# Reshaping a nanobody against a HicB family antitoxin

The starting design is a nanobody that lays its CDR3 loop across helix, strand and loop residues of its target, a type II HicB family antitoxin from Oscillochloridaceae.

Target sequence, possibly a single domain: MQLTAVFEQTDDGWYVAWIEEVPGAITQGATLDEARDNLQDALTLVIEARRELAAQEAQGRAVVREPFVLAA

Starting nanobody: QVQLQESGGGLVQAGGSLRLSCAASGRTDRLLTMGWFRKAPGKEREFVAAINLGDGSTYYADSVKGRFAFSRDNAKNTVYLQMNSLKPEDTAVYYCVAGFFSSPGITRAENYVYWGQGTQVTVSS

Backbone model:
């Protein structure tokens, strides 16, 4: 499965970039390549933060965790 | 991980002032934005104010501009919202929020990963 990156050039020539499927994974860059690189970092931070928050909410409860892969 | 702890809410008469505080703890070095949202009964969550932690730029909803002022204490990882000239319509639970972005989408609640538990602000007429 893959995600969708969206890039939009603003009036000042910068690029705003975000991941459609992941709220909060949004960034900017002076060039398209910079915005692309920054978007990888933003997505990583958001995913890591959401995983940590989910673990905190389950703390003290009996839960089962397993990897889940979407079928193609 | 990051924890946000709000304080400073309470009951105040219309025209009065309150100062909200939000202390951020944990791995705060990657945060780029901190801010405040509020939720009143029967309304959706509303953007109130935010600060870019890099350059210090502040952003305000039109409904609070000129009455609320954002500030921070870099030494304490704490941000403040000074609320002046309070009105009954400012009554809400105020949430401190934080995210990993700097300016695009700053008014959208879904972009903020971290949320505090909220502090009640009640403005009586």
């Amino acid at each position: 499965m893959q995600l969708t990156a969206v890039f939009e050039q603003t009036d000042d020539g910068w690029y705003v970039a975000w991941i459609e499927e992941v709220p909060g994974a949004i960034t900017q860059g002076a060039t398209l390549d910079e915005a692309r690189d920054n978007l990888q970092d933003a997505l990583t931070l958001v995913i890591e933060a959401r995983r940590e928050l989910a673990a905190q909410e389950a703390q003290g409860r009996a839960v089962v965790r397993e990897p889940f892969v979407l079928a193609a | 991980q990051v924890q946000l702890q709000e304080s400073g809410g309470g009951l105040v008469q219309a025209g009065g002032s309150l100062r909200l505080s939000c202390a951020a703890s944990g791995r705060t070095d990657r945060l780029l934005t901190m801010g405040w949202f509020r939720k009143a009964p029967g309304k959706e969550r509303e953007f109130v104010a935010a600060i870019n932690l890099g350059d210090g730029s502040t952003y305000y909803a039109d409904s609070v501009k000129g009455r609320f002022a954002f500030s921070r204490d870099n030494a304490k990882n704490t941000v403040y919202l000074q609320m002046n000239s309070l009105k009954p319509e400012d009554t809400a639970v105020y949430y401190c929020v934080a995210g990993f972005f700097s300016s695009p989408g700053i008014t959208r609640a879904e972009n903020y990963v971290y949320w505090g538990q909220g502090t009640q602000v009640t403005v009586s007429s």

Numbering runs sequentially along each chain, without an antibody scheme. All structures are computed, and every outcome reflects how a predicted interface scores rather than a measurement.

On the target's helical surface, the binder's Phe100, Val113 and Tyr114 cover Leu45, Val46, Ala49 and Leu53. Binder Arg30, in CDR1, pairs with target Asp41, and framework Gln1 hydrogen-bonds to target Glu52 and Gln56. The binder's Phe101, Ser103 and Pro104 meet the target's strands, while its Glu110 and Asn111 meet a loop. All swaps are in the binder, in CDR3 unless noted.

## Step 1: F101L and P104M

Phe101 rests on target Ile26, and Pro104 on target Val16 and Ile26. What happens when they become leucine and methionine?

The variant scores below the start, which stays in place. It cannot be positioned reliably, so contacts offer no explanation.

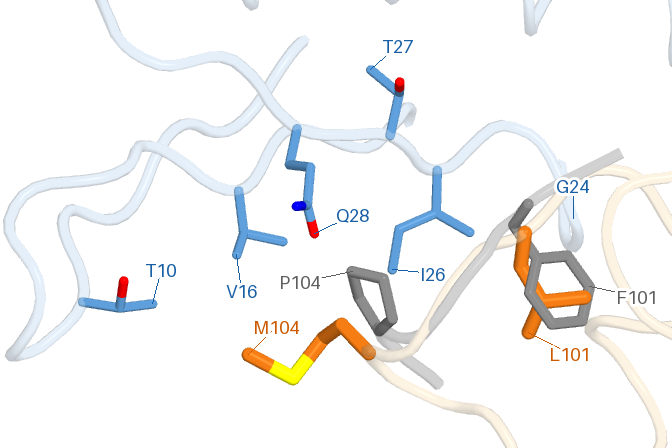
P104M and F101L, with old side chains gray and new ones orange, near target Val16, Ile26 and Gln28 in blue. Here and below, any dashes link polar atoms that lie close in one sampled model; the text follows the consensus of the predictions, so the two can differ.

## Step 2: F100W, F101G, V113T and Y114N

Phe100, Val113 and Tyr114 cover the target's helical patch, and Phe101 touches target Ile26. How does the design fare with a larger ring at 100, glycine at 101 and small polar residues at 113 and 114?

It is expected to be a weaker binder than the start, and its placement is uncertain. Losing two aromatic rings may remove too much nonpolar surface, though no single swap can be blamed.

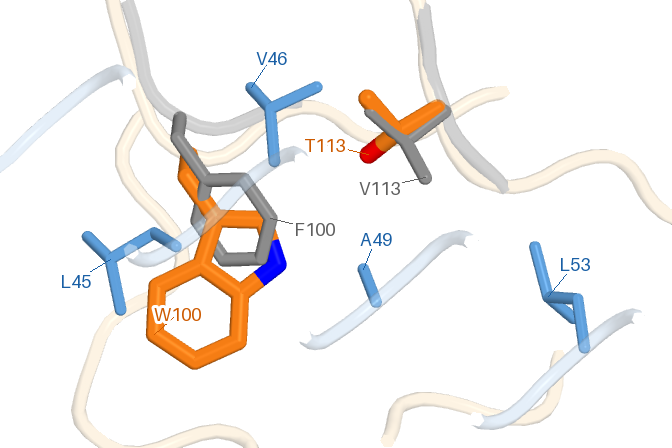
F100W and V113T, overlaid on the earlier pose, near target Leu45, Val46, Ala49 and Leu53.

## Step 3: F100M and Y114L

Phe100 contacts target Leu45, Val46 and Ala49, and Tyr114 contacts target Ala49 and Leu53. What follows when both rings become nonaromatic, oily side chains?

This pair scores below the start. No dependable pose emerges, but the patch may need the broad faces of rings as well as hydrophobicity.

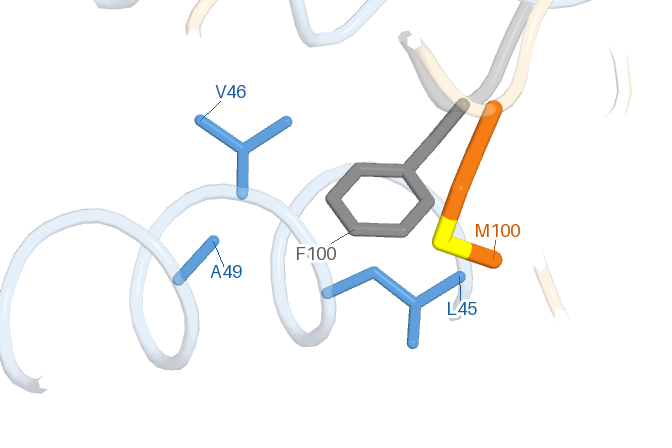
F100M, overlaid on the earlier pose, near target Leu45, Val46 and Ala49.

## Step 4: P104G and Y114E

Pro104 lies against target Val16 and Ile26, and Tyr114 against target Ala49 and Leu53. What do glycine and glutamate do here?

The prediction is a weaker binder than the start, with no clear docking position. Glycine may loosen the loop, and a charge probably suits the nonpolar patch poorly.

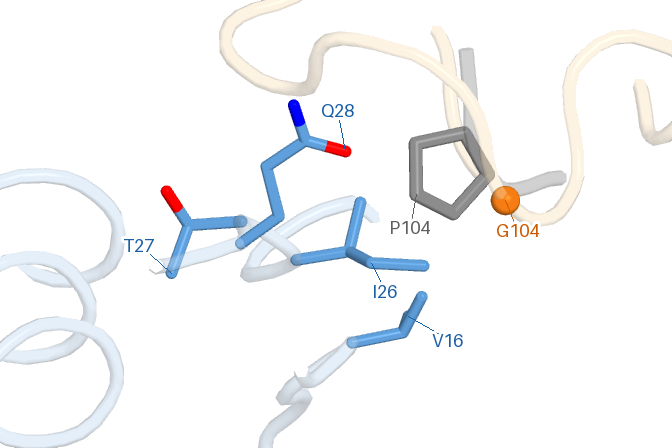
P104G beside target Val16, Ile26, Thr27 and Gln28.

## Step 5: M34V and P104M

Met34, in CDR1, has no consistent target contact, while Pro104 touches target Val16 and Ile26. How do valine and methionine compare?

The variant scores far above the start and becomes the best design so far. Met104 keeps both contacts and also reaches target Trp18, plausibly filling the nonpolar strand surface better. P104M also appeared in the weaker step 1 variant, however, so context matters and Val34 may contribute indirectly.

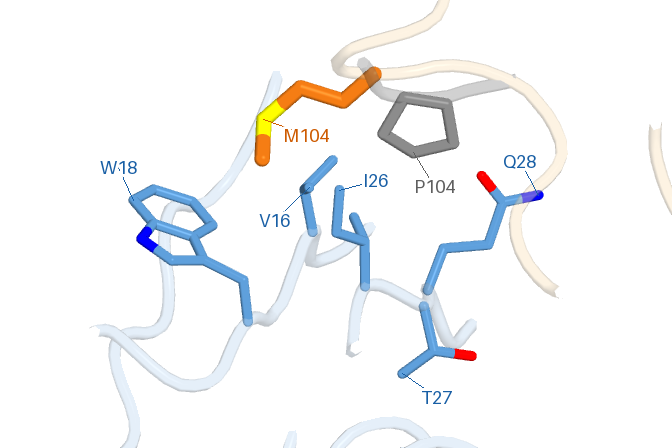
P104M beside target Val16, Trp18 and Ile26.

## Step 6: F101L and S103P

Phe101 sits on target Ile26, and Ser103 hydrogen-bonds to target Gln28. What comes of substituting leucine and proline?

A much weaker binder is expected, and the step 5 design stays. The pose is unresolved. Proline lacks serine's hydroxyl and restricts the backbone, which this version of the loop may tolerate poorly.

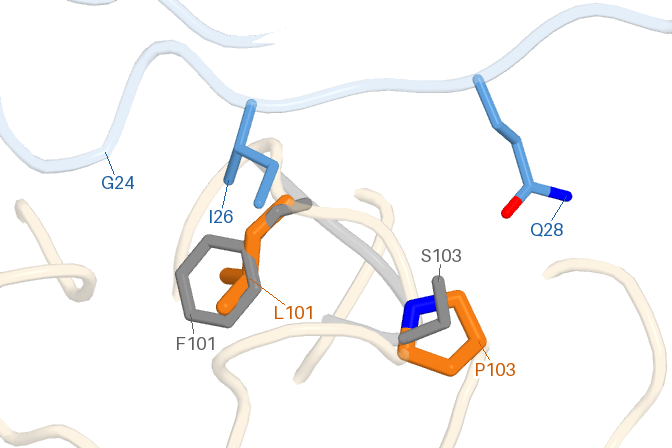
F101L and S103P near target Gly24, Ile26 and Gln28.

## Step 7: S103P and A109S

Ser103 bonds to target Gln28, whereas Ala109 has no regular partner on the target. What if proline at 103 comes with serine at 109?

The result scores far below the best design so far and is dropped. Pro103 only grazes Gln28, and binder Val113 and Tyr114 both lose contact with target Ala49, suggesting a shift that spreads along the loop.

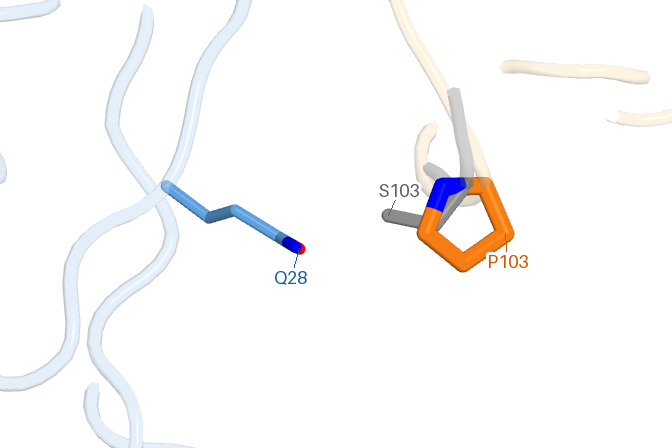
S103P beside target Gln28.

## Step 8: S102Y and S103P

Ser102 brushes target Gln28, the residue to which Ser103 bonds. How does a tyrosine and proline pair perform in their place?

It is expected to give a stronger binder, and both swaps carry forward. Pro103 now nestles against target Val16 and Gln28, Tyr102 skims target Ile26, Thr27 and Gln28, and binder Phe101 gains contact with target Gly24. Given steps 6 and 7, tyrosine may help the loop adopt a shape in which proline fits.

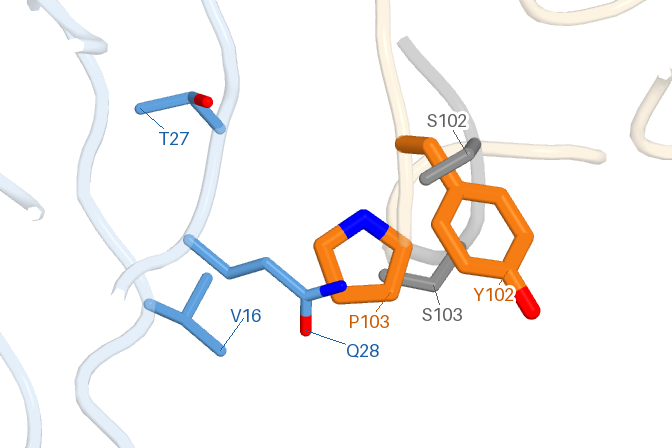
S103P and S102Y near target Val16, Thr27 and Gln28.

## Step 9: R30S and E110K

Arg30, in CDR1, forms a salt bridge with target Asp41 and touches target Leu45, while Glu110 rests on target Pro23. What is the effect of removing one charge and reversing the other?

The variant falls far below the step 8 design and is set aside. Ser30 and Lys110 still touch Leu45 and Pro23, but the salt bridge is gone, and binder Pro103 loses its packing against target Val16 and Gln28. The missing charge pair is a likely cause, though E110K may share responsibility.

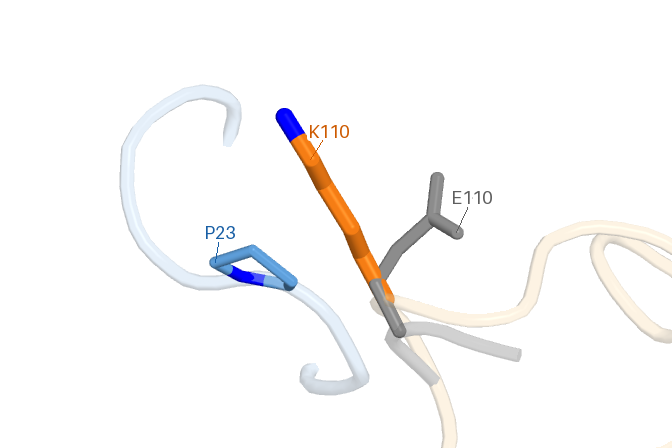
E110K beside target Pro23.

## Step 10: F101S, Y102W, P103Y and V113L

Phe101 contacts target Gly24 and Ile26, Tyr102 skims the strand, and Pro103 meets target Val16 and Gln28. Val113 now lies against target Ala49 and Arg50. What happens when the first shrinks and the other three grow?

Predicted binding is much weaker, so none is kept. There is no trustworthy pose, but lost packing at 101 and crowding beside it are both plausible.

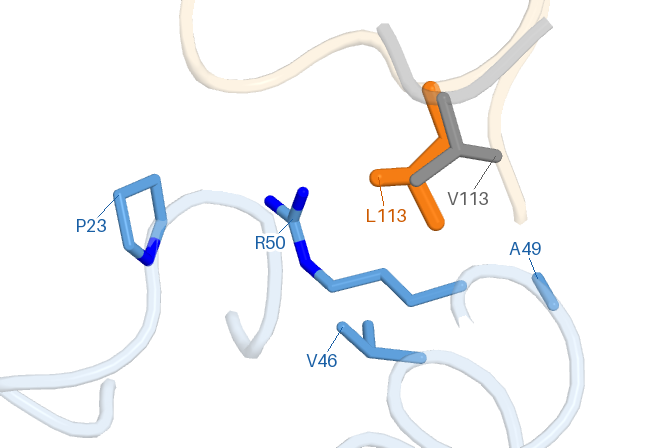
V113L near target Pro23, Val46, Ala49 and Arg50.

## Step 11: L32N, F101L, I106L and A109S

Phe101 touches target Gly24 and Ile26, while Leu32 in CDR1, Ile106 and Ala109 make no lasting target contact. How does this combination fare?

It scores above the step 8 design, and all four swaps enter the best design so far. Leu101 keeps only Ile26, and the other three still lack steady contacts, so their own contacts do not explain the gain. The loop may settle differently: in this design binder Tyr102 forms a backbone-to-backbone hydrogen bond with target Ile26, and the backbone of binder Glu110 bonds to target Arg50.

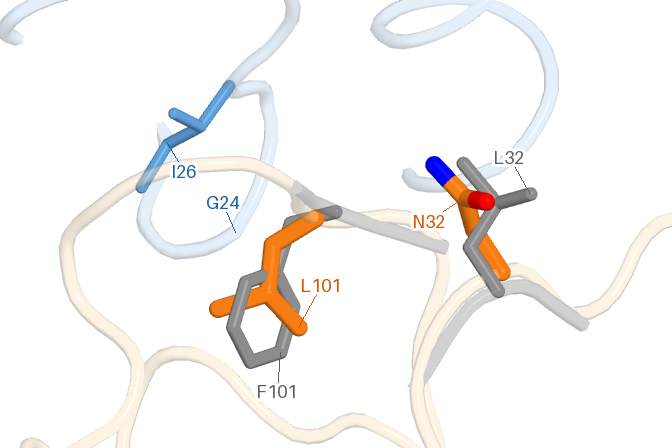
F101L and L32N, with target Gly24 and Ile26.

## Step 12: F100W, Y102Q, N111R and Y114W

Phe100 and Tyr114 cover the helical patch, Tyr102 engages target Ile26 and Gln28, and Asn111 hydrogen-bonds to the backbone of target Gly24. What do two tryptophans, a glutamine and an arginine bring?

This variant is expected to be a far weaker binder and is discarded. Its position is uncertain, though three enlarged side chains may overfill the interface.

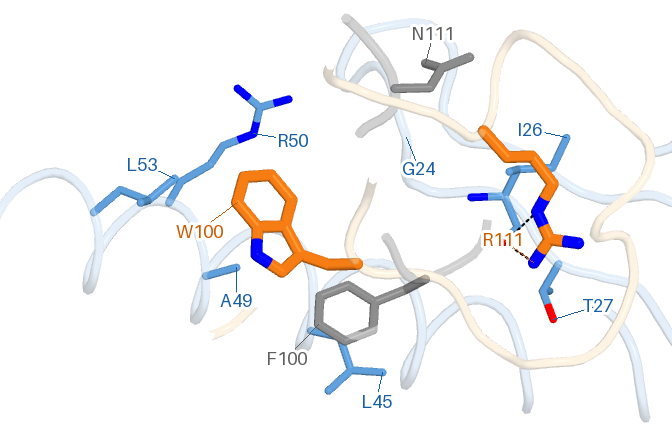
F100W and N111R near target Gly24, Ile26, Leu45 and Ala49.

## Step 13: P103Q and E110F

Pro103 sits against target Val16 and Gln28, while Glu110 touches target Pro23 and bonds through its backbone to target Arg50. How do glutamine and phenylalanine compare?

They score far below the step 11 design, which stays. The complex is not confidently modelled. Losing proline's rigidity or glutamate's charge could be responsible.

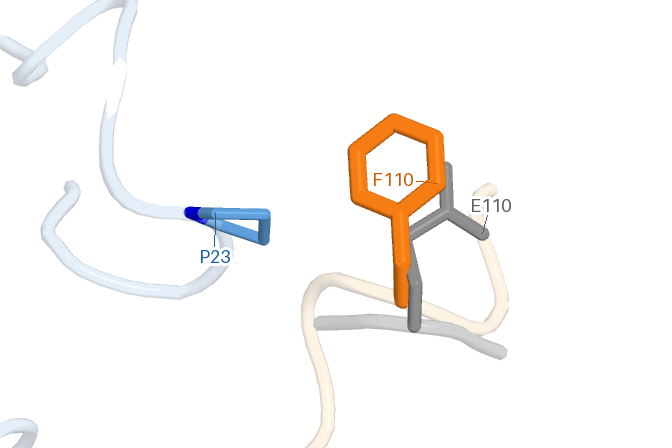
E110F beside target Pro23.

## Step 14: P103L and E110I

What if Pro103, on target Val16 and Gln28, and Glu110, on target Pro23 and Arg50, become branched hydrophobic residues?

Again a much weaker binder is predicted, and neither swap is kept. Leu103 makes only glancing contact with Gln28 and leaves Val16. Ile110 keeps Pro23 but loses the bond to Arg50. Because that bond uses the backbone, its loss suggests a change in loop shape.

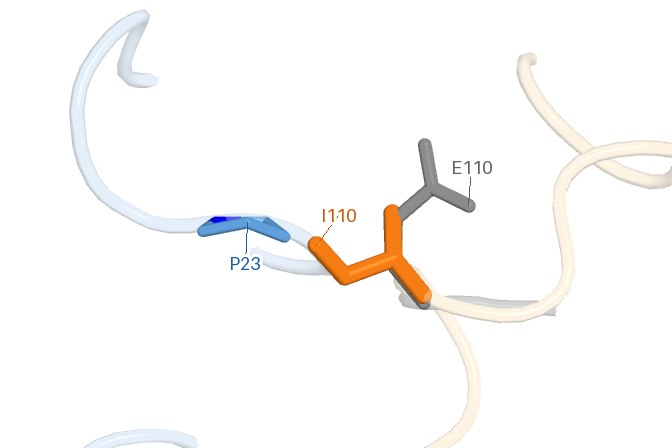
E110I beside target Pro23.

## Step 15: Y102D and Y114I

Tyr102 pairs with the backbone of target Ile26 and leans on target Gln28, while Tyr114 covers target Ala49 and Leu53. What follows from aspartate and isoleucine?

The pair lands far below the best design so far and is dropped. With no reliable pose, the reason is tentative: both rings are lost, and aspartate is generally poor at supporting strand-like pairing.

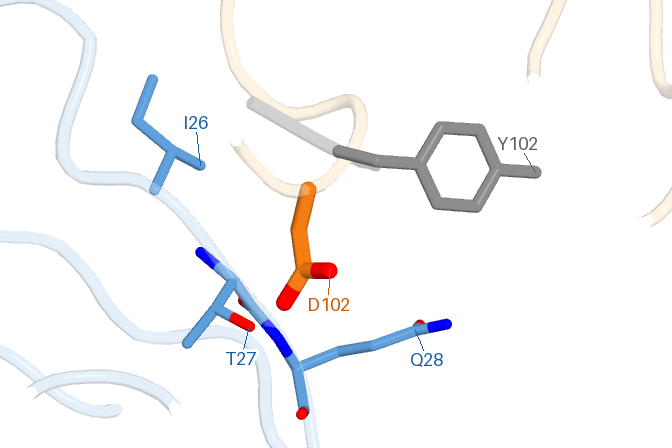
Y102D, overlaid on the earlier pose, near target Ile26, Thr27 and Gln28.

## Step 16: F100M, M104V, E110F and V113K

Phe100 covers the helical patch, Met104 touches target Val16 and Trp18, Glu110 meets target Pro23 and Arg50, and Val113 also rests on Arg50. What happens when all four change?

The expected result is a far weaker binder that cannot be placed with confidence, and it is not kept. Valine may be too short to reach Trp18, and lysine may be repelled by Arg50, but these effects are not separated.

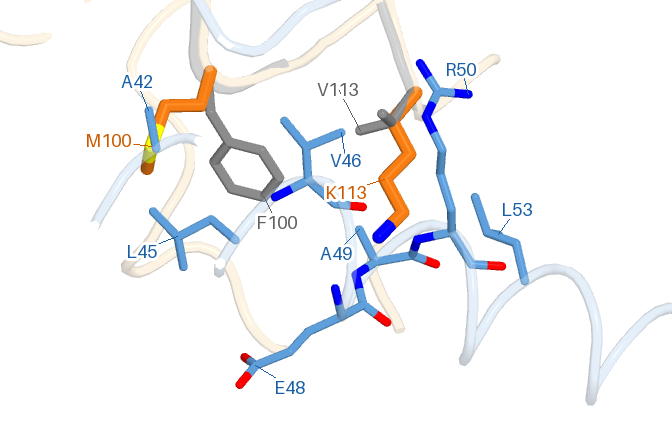
F100M and V113K, overlaid on the earlier pose, near target Leu45, Val46, Ala49 and Arg50.

## The resulting design

The best design overall comes from step 11 and carries L32N, M34V, F101L, S102Y, S103P, P104M, I106L and A109S. It scores far above the start, and its interface is predicted with confidence.

Final nanobody: QVQLQESGGGLVQAGGSLRLSCAASGRTDRLNTVGWFRKAPGKEREFVAAINLGDGSTYYADSVKGRFAFSRDNAKNTVYLQMNSLKPEDTAVYYCVAGFLYPMGLTRSENYVYWGQGTQVTVSS

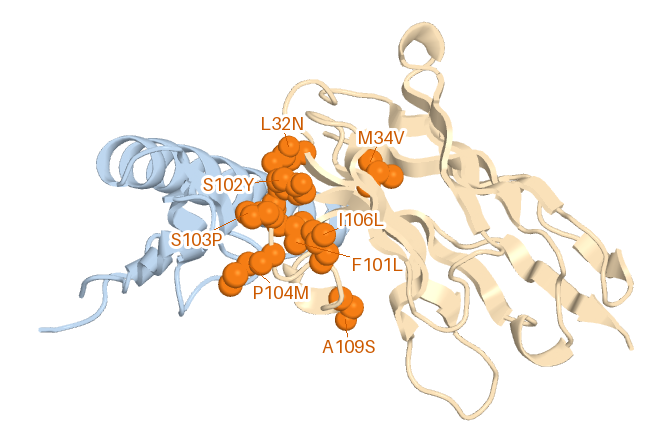
The whole final complex, with the target pale blue, the binder pale orange and side chains that differ from the start as orange spheres.

## What this target wants from a binder

On the helical surface, the predictions favor aromatic Phe100 and Tyr114 over target Leu45, Val46, Ala49 and Leu53, with a positive Arg30 opposite target Asp41 and a compact Val113 beside target Arg50.

On the strands, they favor a hydrophobic residue at binder position 101 against target Ile26, Tyr102 together with a rigid Pro103 near target Gln28, and a long, nonpolar Met104 reaching target Val16 and Trp18. At the target's Pro23 and Gly24, they favor keeping the binder's polar Glu110 and Asn111.

The predictions argue against replacing the rings at 100 and 114, removing the salt bridge, making 110 positive or hydrophobic, or introducing Pro103 without Tyr102. Every step changes several residues, so these preferences are inferences from combinations. F101L, S103P and P104M each appear in both higher- and lower-scoring variants, so each swap is best judged with the rest of its loop.